Designing a nanobody against an Asp23/Gls24 family protein

A surface that mixes greasy side chains, charges and strand backbone poses a chemical problem: a binder must cover the nonpolar groups without leaving buried polar groups unpaired. The target here, an Asp23/Gls24 family envelope stress response protein from Actinomycetes, presented such a surface across its helices, strands and loops.

Target sequence: MSSEIADTIAAAVTGLPGVASLHAGMFGEVGTYLPGRRVVGVRVTESSTDIHVCIFADAAVRDTALRIRQAVSGLVTGPVNVTVEDVVGRGRDA

Starting nanobody: QVQLQESGGGLVQAGGSLRLSCAASGRSISNDNVGWYRQAPGKEREFVATIRWDRSTNYADSVKGRFTISRDNAKNTVYLQMNSLKPEDTAVYYCAAKRLLPLGGIAIRIGGLYWGQGTQVTVSS

Predicted starting complex, target first:
């Protein structure tokens, strides 16, 4: 349940339609430290799992965030909190 | 808009305690995530503690067990109780707030990030 669960969560979240990226939080505070690396935007605690993301502007933001919560709830026990940190353009920012 | 004012800093001997306050004005911060951050001379600003709108908390490993963040929404204020202070805790301490729109198990950040002006904490050995 420990270090590899953060990778499983990150893969599930980034694989959902409408998810642009995971987000470290505006203060850089959201992440899971693993040996030699950090999983950005995923924090698993005793009381909750916290997911921070950016969602594409052309996606249904609320619905996408709810789908993230549902998907991650299948992977962990306890509350899942999803925070949308930003809404970003798809491919227009090149 | 929101204005944040830190207070409670000062000079204290190692092993001592201080309680910092972050008082908000201009709007309620009851739906904000609020954090405490610090910056020592020559170092980058670092995370200390956050308290979410739902009152859940998060701490940097360096302060866990010694610092406690809390909120009093009636006073529109967030506190940082700092115990067992060490010289490496010396820094300017900043509070910051970001407003969220909670929507039944999710939250969406609305608006920007607001910072206070900081309060100096000096821990002498």
């Amino acid at each position: 349940m420990s270090s590899e669960i953060a990778d499983t969560i990150a893969a599930a979240v980034t694989g959902l339609p409408g998810v642009a990226s995971l987000h470290a939080g505006m203060f850089g505070e959201v992440g899971t430290y693993l040996p030699g690396r950090r999983v950005v935007g995923v924090r698993v605690t005793e009381s909750s799992t916290d997911i921070h993301v950016c969602i594409f502007a052309d996606a249904a933001v609320r619905d996408t965030a709810l789908r993230i919560r549902q998907a991650v709830s299948g992977l962990v026990t306890g509350p899942v909190n999803v925070t949308v940190e930003d809404v970003v353009g798809r491919g227009r920012d090149a | 808009q929101v204005q944040l004012q830190e207070s409670g800093g000062g000079l204290v001997q190692a092993g001592g305690s201080l309680r910092l306050s972050c008082a908000a004005s201009g709007r309620s911060i009851s739906n904000d995530n609020v954090g405490w951050y610090r910056q020592a001379p020559g170092k980058e600003r670092e995370f200390v503690a956050t308290i979410r709108w739902d009152r859940s908390t998060n701490y940097a490993d360096s302060v866990k067990g010694r610092f406690t963040i809390s909120r009093d929404n009636a006073k529109n204020t967030v506190y940082l109780q700092m115990n067992s202070l060490k010289p490496e805790d010396t820094a300017v301490y900043y509070c910051a707030a970001k407003r969220l729109l909670p929507l039944g198990g999710i939250a969406i950040r609305i608006g920007g990030l607001y910072w206070g002006q900081g309060t100096q904490v000096t821990v002498s050995s």

All structures were computed rather than measured, as was each verdict on whether binding grew, fell or held steady. Numbering runs sequentially along each chain, not by an antibody scheme. Every mutation was in the nanobody, whose binding loops are CDR1, CDR2 and CDR3. Each design was built from and compared with the best so far, called the reference. Initially this was the starting nanobody, which could not be placed reliably on the target.

1. Lys98Phe+Ala107Gly changed two CDR3 residues whose contacts were unknown. Predicted binding was weaker, and the placement remained uncertain. Aromatic bulk or a more flexible loop might have been responsible, but the two effects could not be separated.

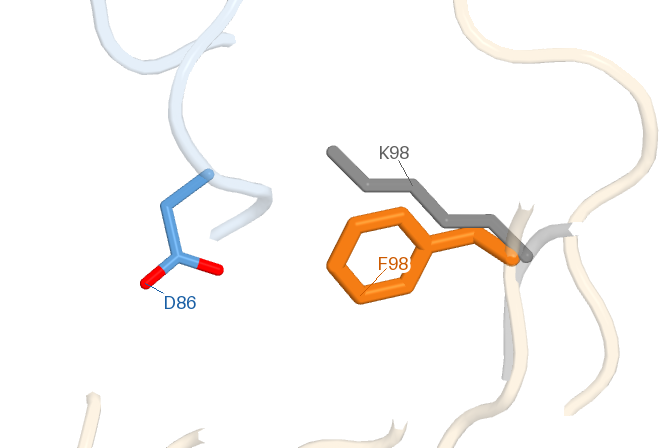
Lys98Phe near target Asp86, with the old binder overlaid on the new pose, the old side chain gray, the new one orange and target residues blue. In every panel, a dashed line is a polar contact in that particular model; some don't hold up in repeat predictions, and the text doesn't count them.

2. Ile108Phe exchanged a branched CDR3 side chain, also without known partners, for a ring. This weakened predicted binding. No dependable pose emerged to explain why.

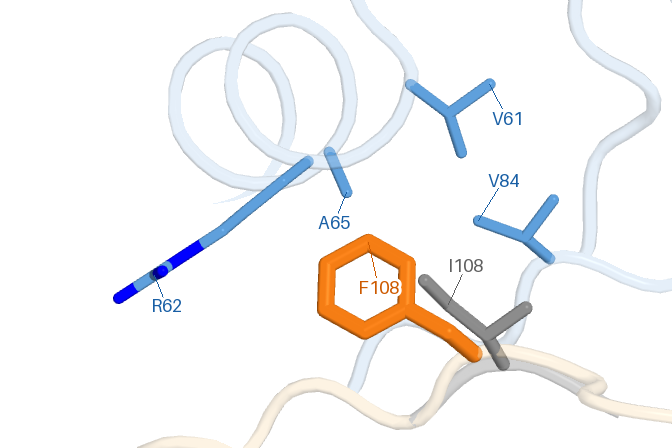
Ile108Phe with target Val61, Arg62, Ala65 and Val84.

3. Leu103Tyr+Leu113Met replaced two CDR3 leucines with undetermined contacts. Binding was predicted to be weaker, and with the complex still unresolved, neither mutation could be singled out.

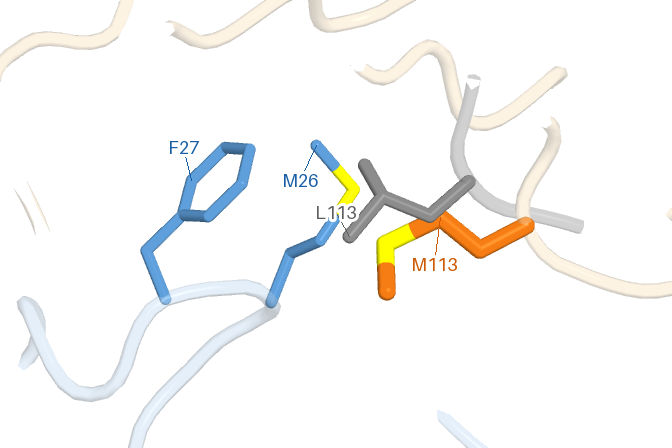
Leu113Met with target Met26 and Phe27.

4. Arg52Lys+Asp54Ser altered two charged CDR2 residues with no established partners. Predicted binding was stronger, and this design became the reference. The nanobody now had a well-defined pose, in which Lys52 formed a salt bridge with target Asp50 and a hydrogen bond to target His52, while Ser54 made no consistent contact. Lysine may have fitted better than arginine, or removing an acid may have eased repulsion from target Asp50.

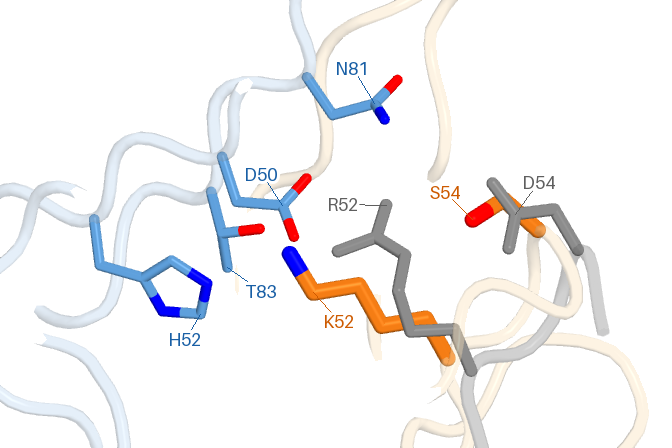
Arg52Lys+Asp54Ser with target Asp50, His52, Asn81 and Thr83.

5. Gly104Tyr added a ring at a CDR3 position that only grazed target Arg69. The result was weaker predicted binding and an uncertain pose. The loop may have needed glycine's small size or backbone freedom.

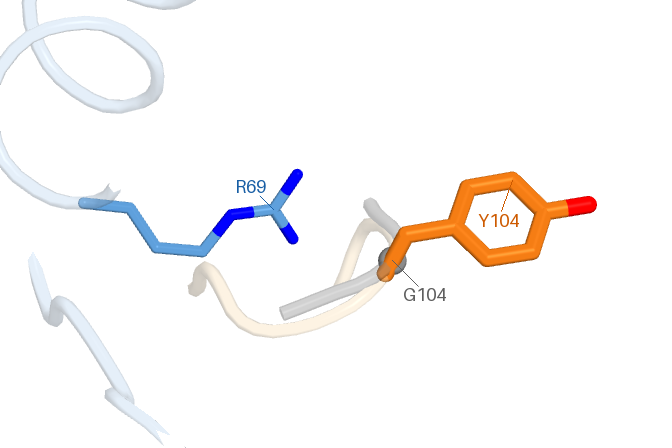
Gly104Tyr with target Arg69.

6. Lys98His+Leu113Gly replaced a lysine that formed a salt bridge with target Glu85 and a leucine that rested against target Met26 and Phe27. Predicted binding was essentially unchanged, so the reference was kept. His98 lay against those two hydrophobic residues, Gly113 scarcely reached them, and binder Gly105 lost its backbone hydrogen bond with target Val82. The new packing may have offset the losses.

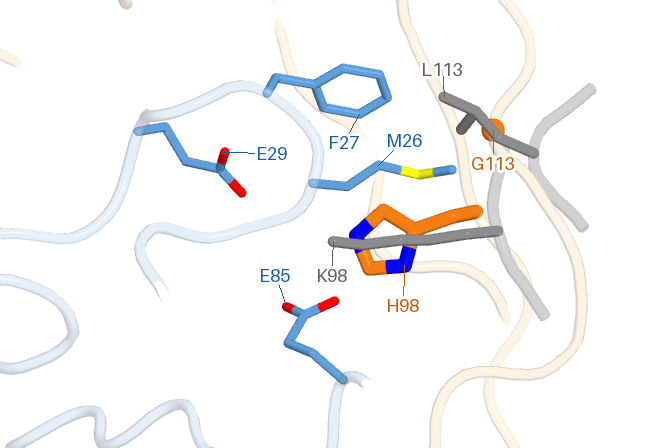
Lys98His+Leu113Gly with target Met26, Phe27, Glu29 and Glu85.

7. Asn58Tyr+Ala107Trp enlarged residues in CDR2 and CDR3. Asn58 had hydrogen-bonded to the backbone of target Glu29 and touched target Arg43, while Ala107 had paired backbone to backbone with target Val82 and Val84. Predicted binding weakened, and no clear pose remained. Either ring could have crowded out these hydrogen bonds, which require a close approach.

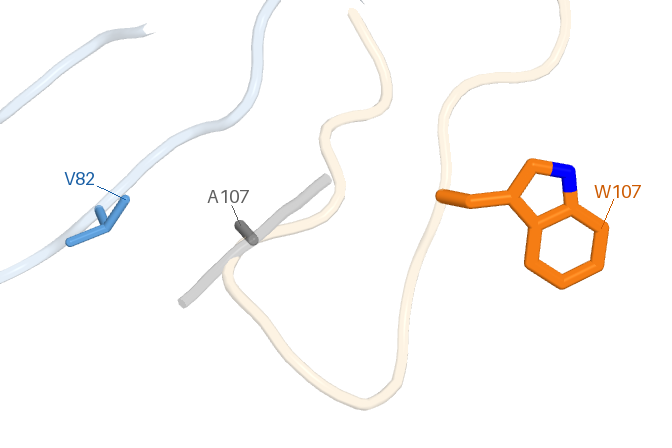
Ala107Trp near target Val82, with the variant overlaid on the earlier design's pose.

8. Ser56Lys put a positive charge on a CDR2 residue in marginal contact with target Asp50. Predicted binding was weaker, and the placement became unreliable. Although an acid was nearby, so were binder Lys52 and target Arg43, which may have repelled another cation.

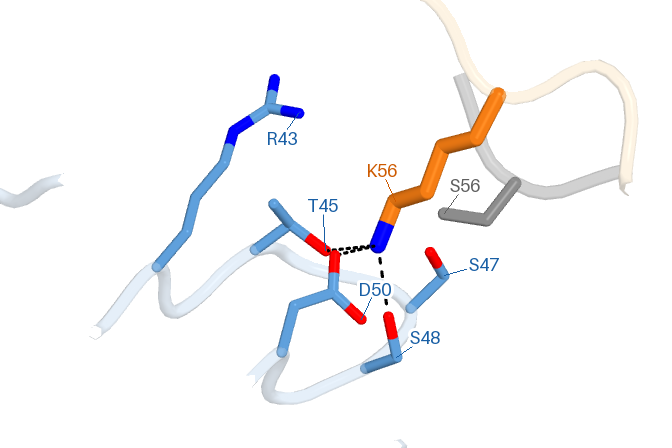
Ser56Lys with target Arg43, Ser48 and Asp50.

9. Ala107Asn+Arg109His changed the CDR3 segment whose backbone bonded to target Val82 and Val84; Arg109 also leaned on target Met26 and Glu85. The pair gave weaker predicted binding and no trustworthy pose. Either side chain might have disturbed the strand pairing.

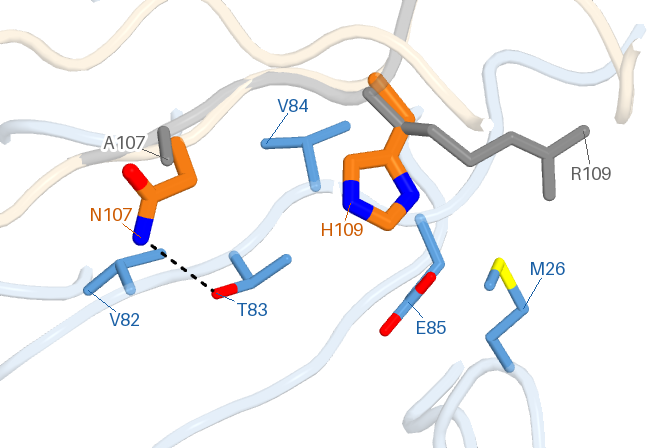
Ala107Asn+Arg109His with target Met26, Val82, Val84 and Glu85.

10. Ala107Leu changed only the alanine paired with target Val82 and Val84. Predicted binding came out weaker, with the complex poorly defined. Room for a side chain was probably limited here. That would also fit the tryptophan and asparagine designs, though the glycine design needed another explanation, such as flexibility or its accompanying mutation.

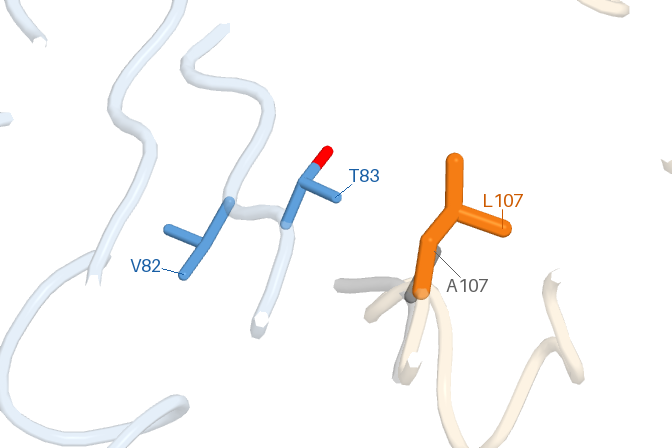
Ala107Leu with target Val82 and Thr83.

11. Gly104Glu placed an acid where glycine had brushed target Arg69. Binding was predicted to weaken, and the pose became doubtful. Since tyrosine had fared similarly, the loss of glycine probably mattered more than any possible charge attraction.

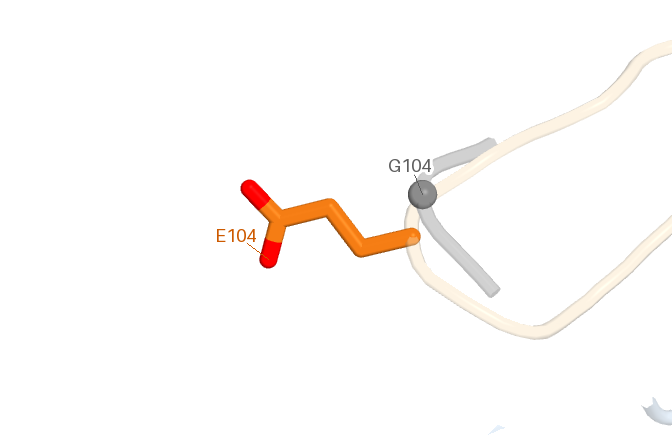
Gly104Glu, with no target residue near enough to be drawn.

12. Lys98Met swapped the salt-bridge partner of target Glu85 for a neutral chain of similar shape. Predicted binding strengthened, making this the new reference. Met98 nestled against target Met26 and Glu85, while binder Arg109 lost contact with Met26. Burying lysine means stripping water from its charge, and beside this greasy loop the salt bridge may not have repaid that cost.

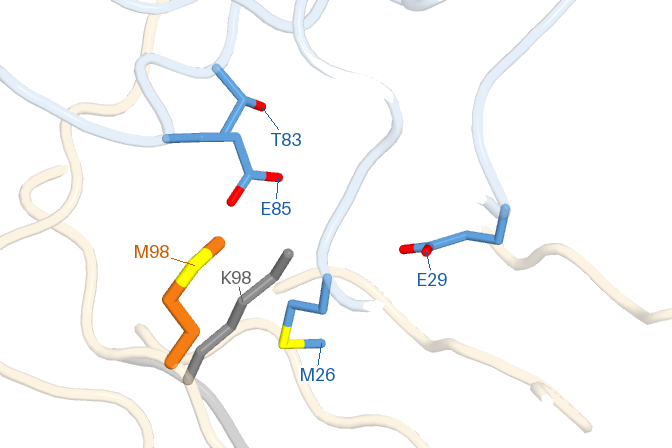
Lys98Met with target Met26, Glu29, Thr83 and Glu85.

13. Arg55Gly+Met98Phe replaced a CDR2 arginine with no persistent target contact and the methionine lying against target Met26 and Glu85. Predicted binding was much weaker, and the nanobody could no longer be placed with confidence. A rigid phenyl ring may have fitted less well than methionine, though glycine could also have loosened CDR2.

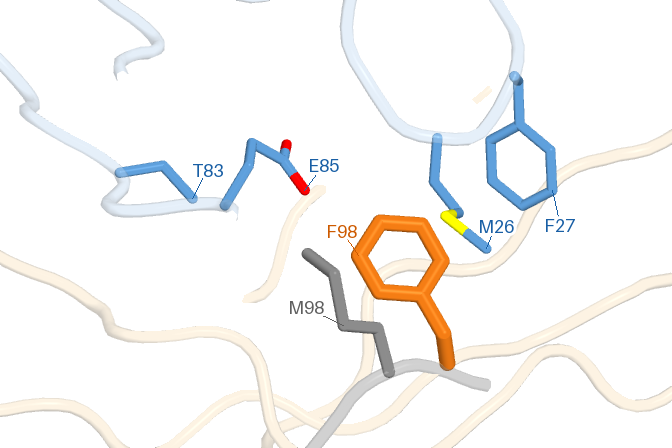
Met98Phe with target Met26, Phe27, Thr83 and Glu85.

14. Thr50Tyr+Arg109Tyr introduced two rings. Thr50 in CDR2 had touched target Glu29, and Arg109 had contacted target Glu85 while bonding to the backbone of target Val84. Far weaker predicted binding followed, with no reliable pose. Crowding at position 50 or the loss of positive charge near target Glu85 could have contributed.

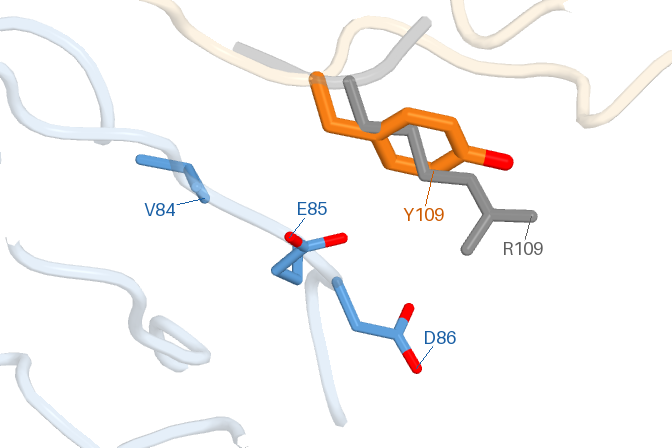
Arg109Tyr with target Val84, Glu85 and Asp86.

15. Asn33Ala+Met98His changed a CDR1 residue that skimmed target Met26 and the methionine contacting target Met26 and Glu85. Predicted binding was weaker. Ala33 just reached target Phe27, and His98 sat against target Met26 and Phe27. Binder Arg109 gained a salt bridge with target Glu85, but binder Lys52 lost its bridge to target Asp50, and binder Gly105 its backbone bond to target Val82. That bond disappeared in both His98 designs, suggesting that histidine shifted CDR3, although it was never tested alone.

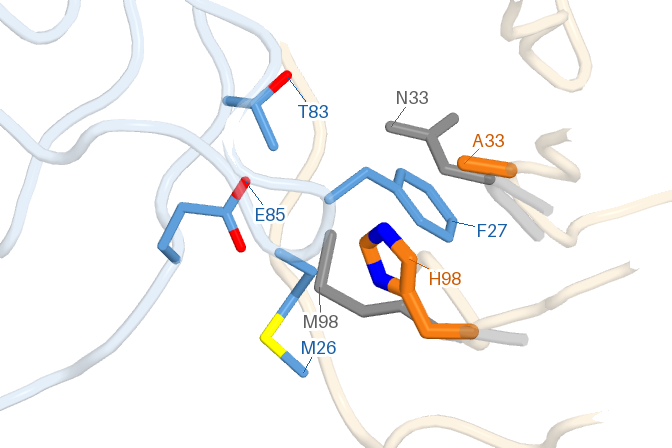
Asn33Ala+Met98His with target Met26, Phe27, Thr83 and Glu85.

16. Gly35Tyr added a ring at a CDR1 position that had hardly reached target Met26. Predicted binding was far stronger, and the design became the reference. Tyr35 pressed against target Met26 and Phe27, probably filling a gap beside them. Binder Trp53 also gained packing against target Asn81 and a hydrogen bond to target Thr83. These gains apparently outweighed the new proximity of two positive charges, binder Lys52 and target Arg43.

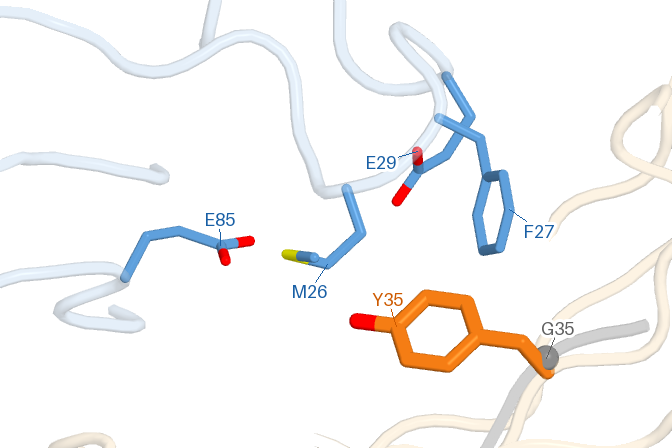
Gly35Tyr with target Met26, Phe27, Glu29 and Glu85.

The best design overall carried Gly35Tyr+Arg52Lys+Asp54Ser+Lys98Met. Its interface was modelled with confidence, and its predicted binding was far stronger than that of the starting nanobody.

Final sequence: QVQLQESGGGLVQAGGSLRLSCAASGRSISNDNVYWYRQAPGKEREFVATIKWSRSTNYADSVKGRFTISRDNAKNTVYLQMNSLKPEDTAVYYCAAMRLLPLGGIAIRIGGLYWGQGTQVTVSS

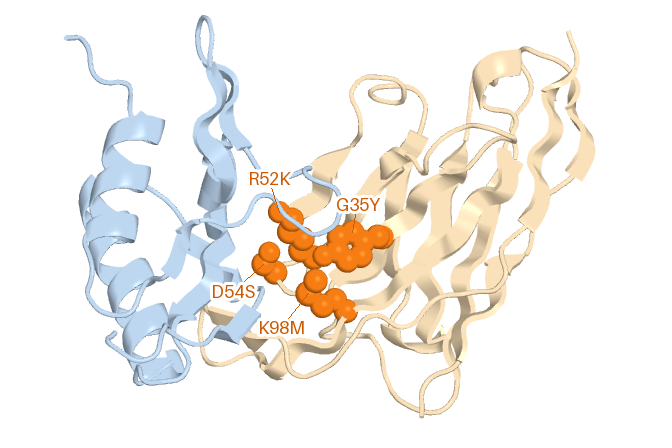
The final complex, with the target pale blue, the binder pale orange and side chains that differ from the start as orange spheres.

The predictions favored a binder that covered target Met26 and Phe27 with nonpolar surface. Aromatic Tyr35 and flexible, neutral Met98 suited this patch, alongside binder Leu113 and framework residues Tyr37, Arg45, Phe47 and Trp115. In CDR2 they favored polar partners: Lys52 for target Asp50 and His52, introduced together with a small Ser54, and supported by hydrogen bonds from Trp53, Ser56 and Asn58.

In CDR3 they favored pairing the backbone of Gly105, Ala107 and Arg109 with target Val82 and Val84, while the binder's hydrophobic Ile106 and Ile108 lay against the neighboring helix. They argued against replacing Gly104, enlarging Ala107, or putting lysine at 56 or phenylalanine at 108. Phenylalanine at 98 and tyrosine at 50, 58 or 109 also looked unfavorable, but were seen only in paired mutations. Of the positions given a new ring, only 35, beside the target's hydrophobic loop, yielded stronger predicted binding.